User: A bacterial toxin of the BrnT family shows a nanobody a patch made of neighbouring strands, the loops beside them and the edge of a helix. Acidic, basic and aromatic side chains all sit there. These are the two chains, each numbered straight through from its first residue.
Target: MHERRFSWGANKAEANQQKHGVRFTDAVFVFGDPYRTERLDDRYGYGEERWVTTGMVRGRVLVVVYTEDTDEDNTTRLISARRARRDEQEGHYRARHRGS
Starting binder: QVQLQESGGGLVQPGGSLRLSCAASGFTVSTAMMGWFRQAPGKEREFVAASYSARSRTNYADSVKGRFTISTDNAKNTVYLQMNSLNSGDTAVYYCAANKEYTTFMDDPRFYDYWGQGTQVTVSS

Co-folded model of the target and the binder:
């Protein structure tokens, strides 16, 4: 079985770190949070399906925008990653307390 | 505003079949986590089945696996539970539940935000 793989453009990763202070190499660990949530990002017509996941990485709640490649290798391509805003952070903590 | 309305419950003989429906409004079932739960008198709510159509994921309680099938009709924004080979242990009020966001805890009622009023299924002896 193939585990989830991650990809991104190097320039996009650099821009994301400059803008948001989050490295994509750290952001991928959001997918290891069992309490993460996921939704389809349908706010704009992107020409591709984009997803938003919210989860915790080393005590920080991150919001990660990504897409799934439609090829055969189960690759998740990161588009952006940022720290959650306060309302998003509080929403995530509520989800965590549901499970604990 | 989110609403869930179950229908299709009733009295059925052992070995019989019923199909429950859950009509949803205020959100799109195809991008939500949808679940069916049931509660018999004096017991806790228990998981029956769940689906997340956006990822083609389904989950079933062991007690119903092979007998019950969850499905969706996206055009009607409706979730179904086809129940076959019913027995007395299936007698309960059945609830449709939803979370607009997906989580891996599909079988835990604490992770569902919206609930229907329930429909009674009674399997006669």
């Amino acid at each position: 079985m193939h585990e989830r793989r991650f990809s991104w453009g190097a320039n996009k990763a650099e821009a994301n770190q400059q803008k948001h202070g989050v490295r994509f190499t750290d952001a991928v660990f959001v997918f290891g949070d069992p309490y993460r949530t996921e939704r389809l990002d349908d706010r704009y017509g992107y020409g591709e399906e984009r997803w938003v996941t919210t989860g915790m990485v080393r005590g920080r709640v991150l919001v990660v925008v990504y897409t799934e490649d439609t090829d055969e290798d189960n690759t998740t391509r990161l588009i952006s990653a940022r720290r959650a805003r306060r309302d998003e952070q509080e929403g995530h903590y509520r989800a965590r307390h549901r499970g604990s | 505003q989110v609403q869930l309305q179950e229908s299709g419950g009733g009295l059925v003989q052992p070995g019989g079949s019923l199909r429950l429906s859950c009509a949803a409004s205020g959100f799109t079932v195809s991008t939500a986590m949808m679940g069916w739960f049931r509660q018999a008198p004096g017991k806790e709510r228990e998981f029956v089945a769940a689906s997340y159509s956006a990822r083609s994921r389904t989950n079933y309680a062991d007690s119903v696996k092979g007998r019950f099938t969850i499905s969706t009709d996206n055009a009607k924004n409706t979730v179904y539970l086809q129940m076959n080979s019913l027995n007395s242990g299936d007698t309960a009020v059945y609830y449709c539940a939803a979370n607009k966001e997906y989580t891996t805890f599909m079988d835990d009622p604490r992770f569902y935000d919206y609930w229907g009023q329930g429909t009674q299924v009674t399997v006669s002896s």
What does the binder hold on to?

Model: Mostly the target's strand residues T37, E38, R39 and L40, with W51, Y66 and E68 beside them, plus the loops at P34 to R36 and R98 to G99. In the binder, CDR2 brings Y52 and R55 to the acidic side, and the long CDR3 covers the rest. Every structure here is a computed model, and each verdict on binding is read from such models, not from an experiment.

User: Take F105I with D113N, both in CDR3. F105 packs against the target's P34 and Y35, and D113 forms a salt bridge with its R98. By prediction, does this pair help or hurt?

Model: Hurts, by a large predicted margin, so the parent sequence is unchanged. I105 keeps Y35 but loses P34, N113 has no steady contact, and the binder's F111 lets go of G99. Asparagine has no charge to pair with R98, which may be part of the cost, though the two swaps can't be separated.

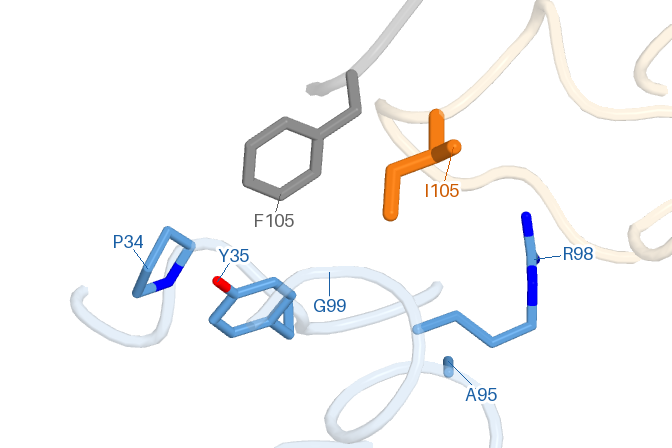
F105I, with the old side chain in gray, the new one in orange and target residues, including P34, Y35 and R98, in blue. Only one of the repeated predictions is pictured each time, with dashes for its possible hydrogen bonds; some don't hold up in repeat predictions, and the text doesn't count them.

User: Next, Y112K with D113S. Y112 only grazes the target's R98, while D113 is salt-bridged to it. Were the binder to carry both, how would it be predicted to fare against the parent sequence?

Model: Likely much worse, so neither swap is kept. The model doesn't place either new side chain reliably, so there are no new contacts to read. Charge offers a plausible reason: the pair removes a negative group near R98 and adds a positive one.

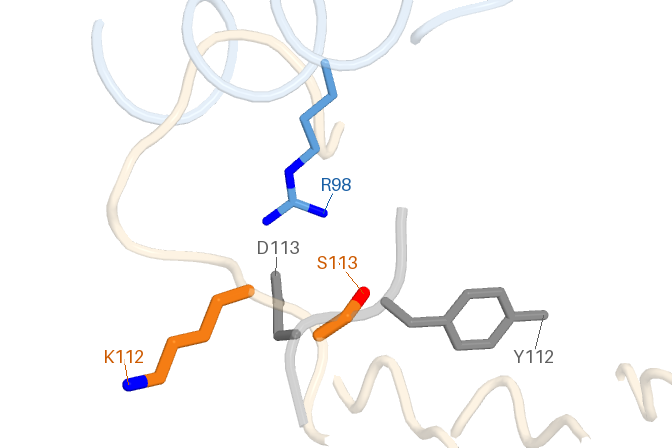
Y112K and D113S laid onto the earlier design's pose, near target residue R98.

User: Now T103V, in the middle of CDR3. T103 lightly touches P34 and R36 on the target. Does the swap weaken or strengthen predicted binding?

Model: Strengthens it, according to the prediction, and V103 joins the parent sequence. V103 still touches lightly, now reaching Y35 as well as P34 and R36, while the neighbouring T104 loses its hydrogen bond to the backbone of P34. Valine is about threonine's size but nonpolar, which probably suits the proline and tyrosine better.

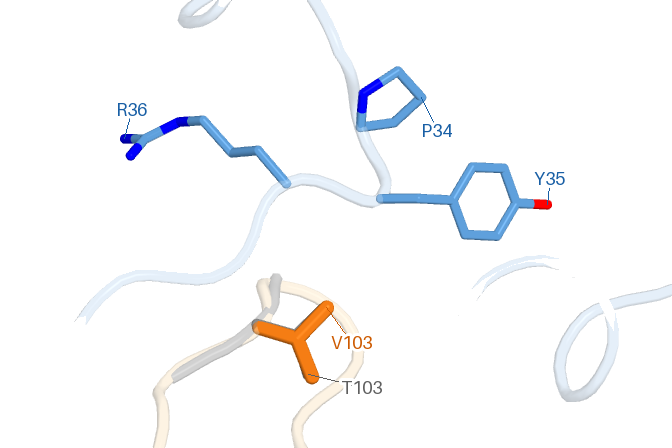
T103V beside target residues P34, Y35 and R36.

User: From there, V103I with F111Y. V103 has those light touches, and F111 packs against the target's Y35, R98 and G99. Does this candidate weaken predicted binding?

Model: No, it is predicted to strengthen it, and both swaps are carried forward. I103 now packs firmly on Y35 and T37. Y111 trades its old neighbours for A95, packing on it and hydrogen-bonding to its backbone. Isoleucine's extra bulk and tyrosine's hydroxyl could each contribute, but the pair doesn't show how much either one does.

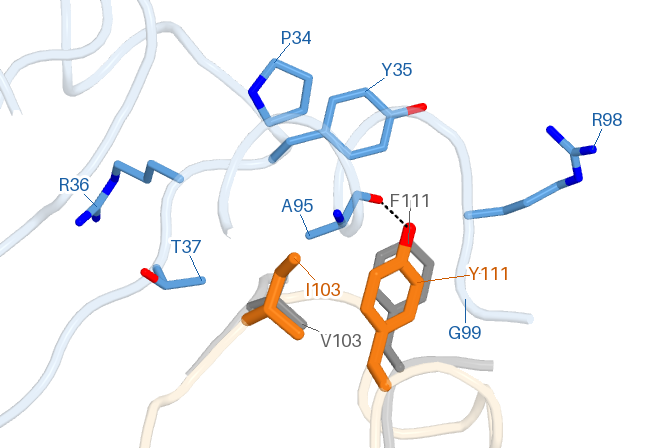
V103I and F111Y, with target residues Y35, T37 and A95 among those drawn.

User: What about Y102V? In the parent sequence, Y102 shares a backbone-to-backbone hydrogen bond with the target's E38. Is the swap predicted to help or hurt?

Model: Hurts, and badly, in the prediction; Y102 stays. V102 keeps that same backbone bond, but the neighbouring E101 no longer packs on T37. The backbone bond alone evidently isn't enough in the model, and the lost aromatic ring may matter.

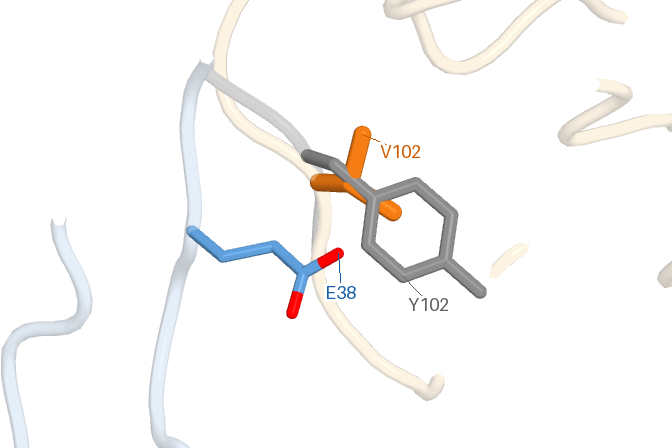
Y102V beside target residue E38.

User: Then a gentler change there, Y102F, joined by R110D. Y102 has its backbone bond to E38, and R110 packs on the target's R98 and G99. How would a binder with both be expected to compare with the parent sequence?

Model: Likely worse, though the predicted drop is smaller than for Y102V, and the parent sequence stands. F102 keeps the backbone bond and also packs on E38, while D110 makes a hydrogen bond to R98 through its own backbone. These contacts don't explain the drop, and the pair doesn't say which swap causes it.

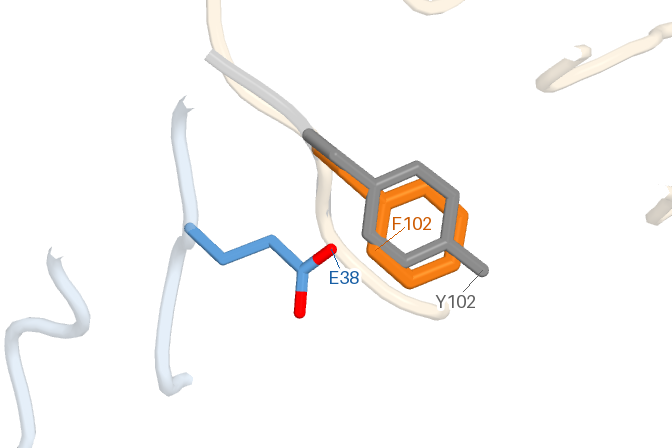
Y102F beside target residue E38.

User: Consider F105R with D107P. F105 packs on P34 and Y35, and D107 has no steady contact with the target. Is predicted binding weakened or strengthened?

Model: Weakened, by a wide predicted margin, so both original residues remain. R105 still packs on Y35 but not on P34, and P107 touches nothing steadily, just like D107. A charged side chain is probably a poor replacement for an aromatic one beside proline and tyrosine, though the proline swap could also be to blame.

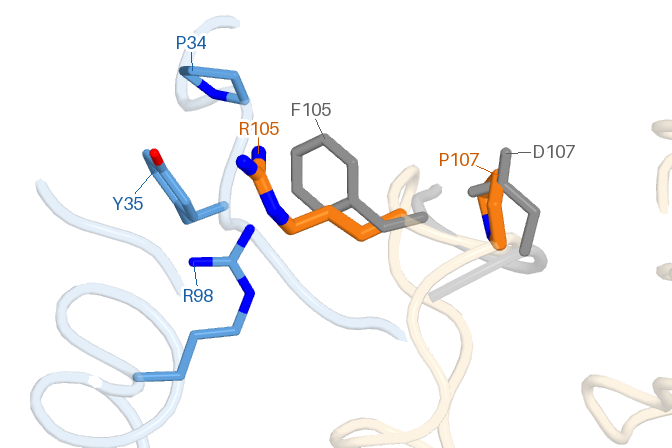
F105R and D107P, with target residues P34, Y35 and R98.

User: Here is F105R again, this time with E101A. E101 hydrogen-bonds to the target's T37, packs on T37 and R39, and forms a salt bridge with R39. F105 is on P34 and Y35. Does the pair weaken predicted binding?

Model: Yes, the prediction has it far weaker, and the parent sequence is kept. Neither new residue is placed with confidence. Alanine can't carry the charge that E101 offers R39, a likely loss, but F105R is present too.

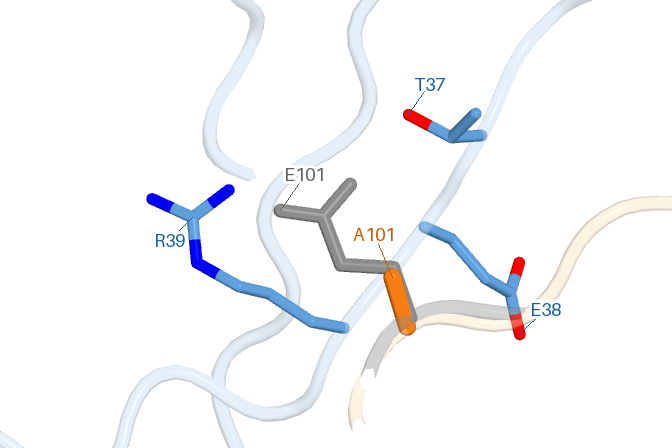
E101A beside target residues T37, E38 and R39.

User: Back to position 102 with Y102A alone. The tyrosine's listed contact is still the backbone bond to E38. Should we expect help or harm?

Model: Harm, and a lot of it, by prediction; Y102 stays. The model gives no reliable position for A102, so the fate of the backbone bond is unclear. As with valine, the aromatic ring is gone, which may be the common cause.

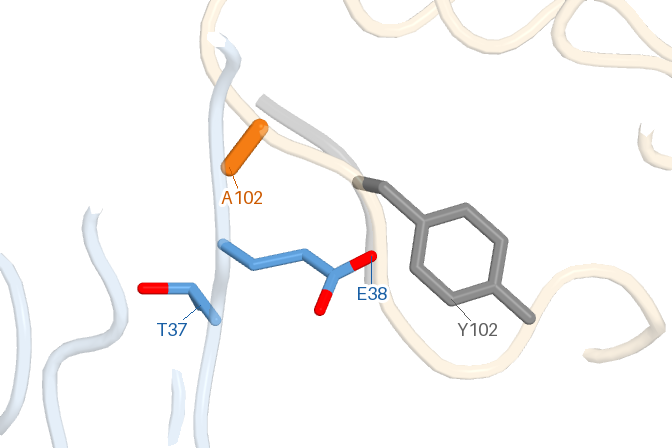
Y102A beside target residues T37 and E38.

User: In CDR2, Y52 hydrogen-bonds to the target's E38 and packs on it. If the binder carried Y52S, how would it be predicted to fare against the parent sequence?

Model: Likely much worse, so Y52 is retained. S52 isn't confidently placed. Serine does have a hydroxyl, but it is far smaller than tyrosine and has no ring, so it probably can't cover E38 in the same way.

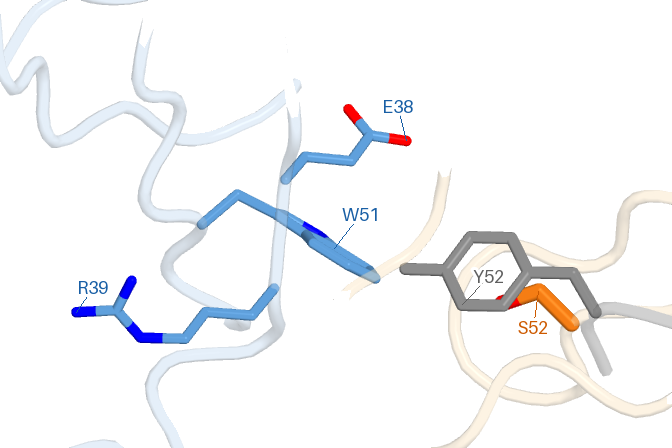
Y52S near target residues E38, R39 and W51.

User: Try R55G with Y102W. R55 forms salt bridges with the target's E38 and E68, packs on W51 and E68, and hydrogen-bonds to Y66. Y102 has its backbone bond to E38. Does this weaken or strengthen predicted binding?

Model: Weakens it heavily, in the model's view, and neither swap is adopted. G55 makes no steady contact, and W102 packs on E38 without the backbone bond. The binder's R57 gains a salt bridge with E38, yet that doesn't rescue the candidate. Losing the charged side chain at 55 is a likely cost, with the share due to W102 unknown.

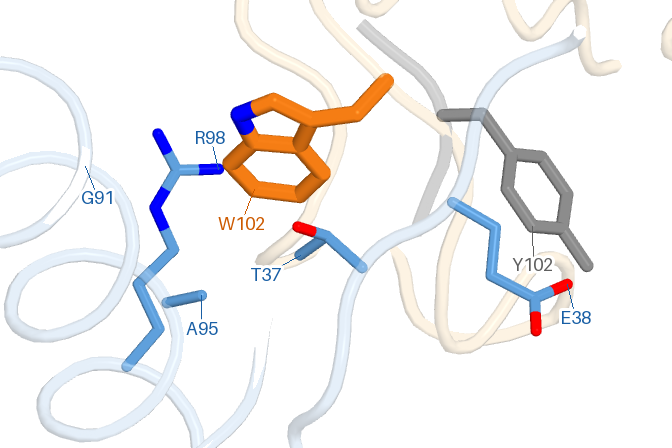
Y102W with the old binder laid onto the new pose, near target residues T37, E38 and R98.

User: I103 packs on the target's Y35 and T37. Does going larger, with I103W, weaken predicted binding?

Model: Yes, very markedly by prediction, so I103 remains. W103 has no dependable position in the model. Tryptophan is much bulkier than isoleucine, and this spot may not have room for it.

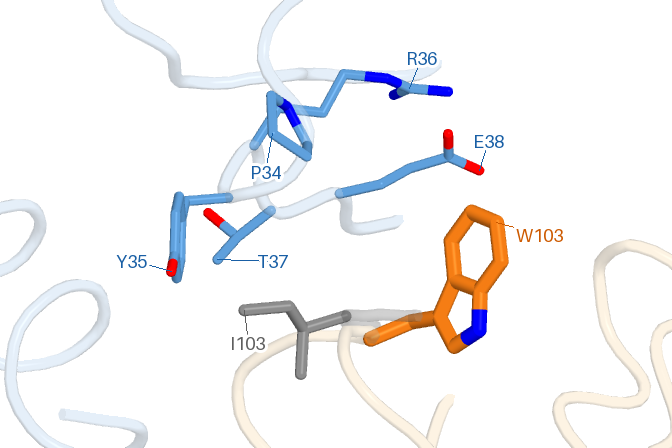
I103W near target residues P34, Y35 and T37.

User: Now R55N with R110L. R55 has its salt bridges to E38 and E68 and its contacts with W51 and Y66, while R110 packs on R98 and G99. Is this pair predicted to help or hurt?

Model: Hurts, with a large predicted loss; both arginines stay. Neither replacement is reliably placed. Asparagine has no charge to offer the two glutamates, a probable factor, but the effect of R110L can't be told apart.

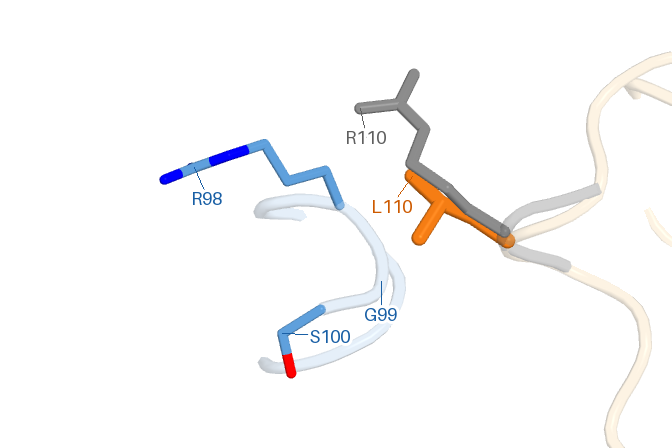
R110L laid onto the earlier design's pose, near target residues R98, G99 and S100.

User: R110H changes that second arginine alone, again starting from contacts with R98 and G99. How would it be expected to compare with the parent sequence?

Model: Likely on par, so there is no predicted gain and R110 is kept. H110 still packs on R98 but gives up G99. Arginine's full positive charge is probably not essential here, which makes sense next to a target arginine.

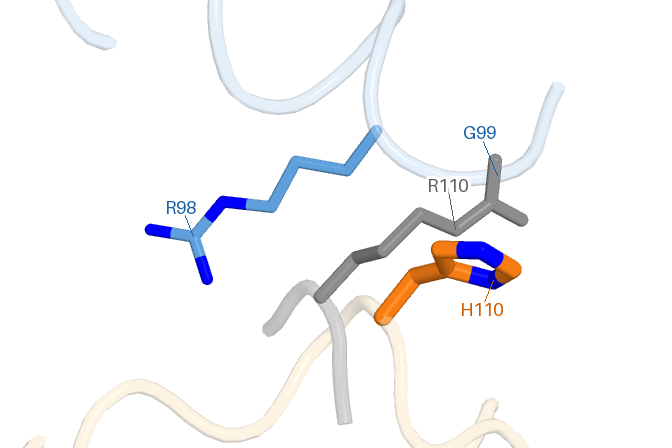
R110H beside target residues R98 and G99.

User: Y52A removes nearly all of the side chain that bonds to and packs on E38. Does it weaken or strengthen predicted binding?

Model: Weakens it severely, the prediction says, and Y52 stays. A52 has no steady contact with the target. Alanine offers neither a ring nor a hydroxyl, so the loss of the E38 contacts is a reasonable explanation.

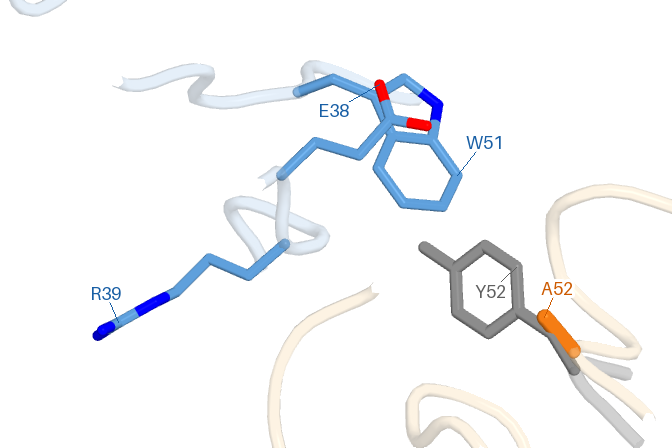
Y52A near target residues E38, R39 and W51.

User: What if R55, with its salt bridges to E38 and E68, becomes another basic residue, R55K? Does that weaken predicted binding?

Model: No, predicted binding looks about unchanged, and the parent sequence keeps R55. K55 holds both salt bridges, the hydrogen bond to Y66 and the packing on W51. Around it, Y52 loses its hydrogen bond to E38 but packs on W51, and R57 gains a salt bridge with E38 while sitting near the like-charged R36. The retained positive charge probably explains the steadiness.

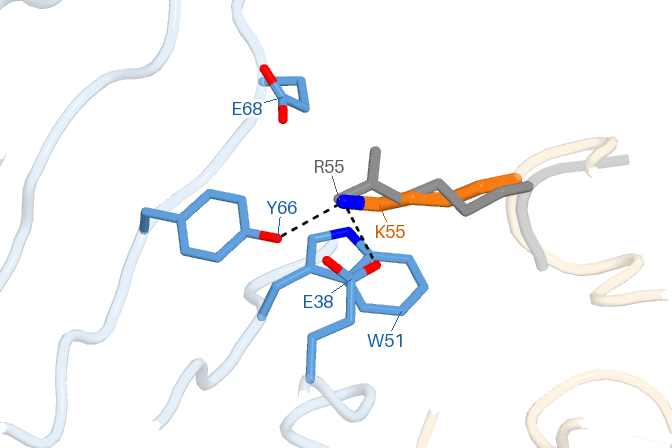
R55K among target residues E38, W51, Y66 and E68.

User: And E101D with I103F? E101 holds T37 and R39, and I103 packs on Y35 and T37. Help or hurt, by prediction?

Model: Hurts, again by a large predicted margin, and neither swap is kept. The model places neither new residue with confidence. Aspartate keeps the charge but is shorter, and phenylalanine is an aromatic in place of a compact aliphatic; either could be responsible.

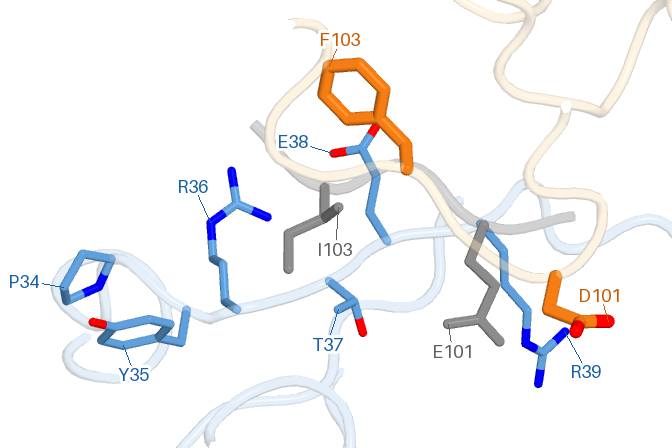
E101D and I103F near target residues Y35, T37 and R39.

User: So which sequence comes out on top?

Model: The parent sequence as it now stands, which differs from the start by T103I and F111Y. It is predicted to bind better than the start, with moderate confidence in the modelled interface.
Final binder: QVQLQESGGGLVQPGGSLRLSCAASGFTVSTAMMGWFRQAPGKEREFVAASYSARSRTNYADSVKGRFTISTDNAKNTVYLQMNSLNSGDTAVYYCAANKEYITFMDDPRYYDYWGQGTQVTVSS

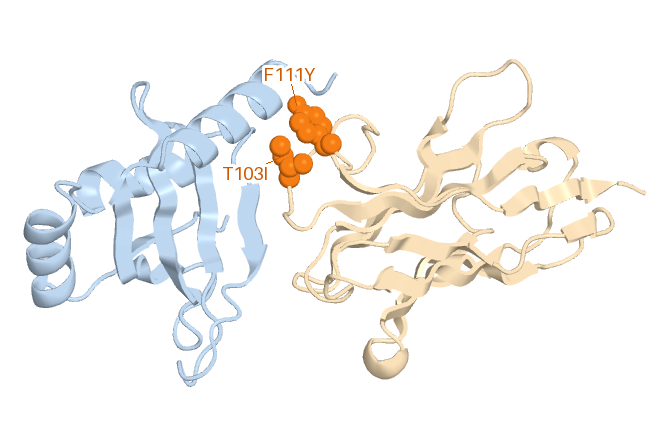
The whole final complex, with the target in pale blue, the binder in pale orange and the changed side chains at 103 and 111 as orange spheres.

User: What does this target want from a binder, then?

Model: The predictions favor a basic residue at 55, facing E38 and E68: arginine and lysine do equally well, while glycine and asparagine appear only in poor pairs. They favor tyrosine at 52 against E38, since serine and alanine both cost a lot. Tyrosine is also the safest choice at 102. Valine and alanine fail there alone, and phenylalanine and tryptophan were tried only alongside other swaps.

At 103, facing Y35 and T37, a mid-sized aliphatic looks best. Valine improves on threonine, isoleucine comes in with a further gain shared with F111Y, and tryptophan is best avoided; phenylalanine also does badly, though beside E101D. Position 110 tolerates histidine as well as arginine, while aspartate and leucine there remain doubtful.

Other lessons are less certain because the swaps came in pairs. Keeping F105 against P34 and Y35, E101 against T37 and R39, and the acid at D113 looks prudent, but none of these was tested alone. Y111 reaches A95 in the favored model, though its own contribution is unknown. Whether any of these designs really binds is also still unknown.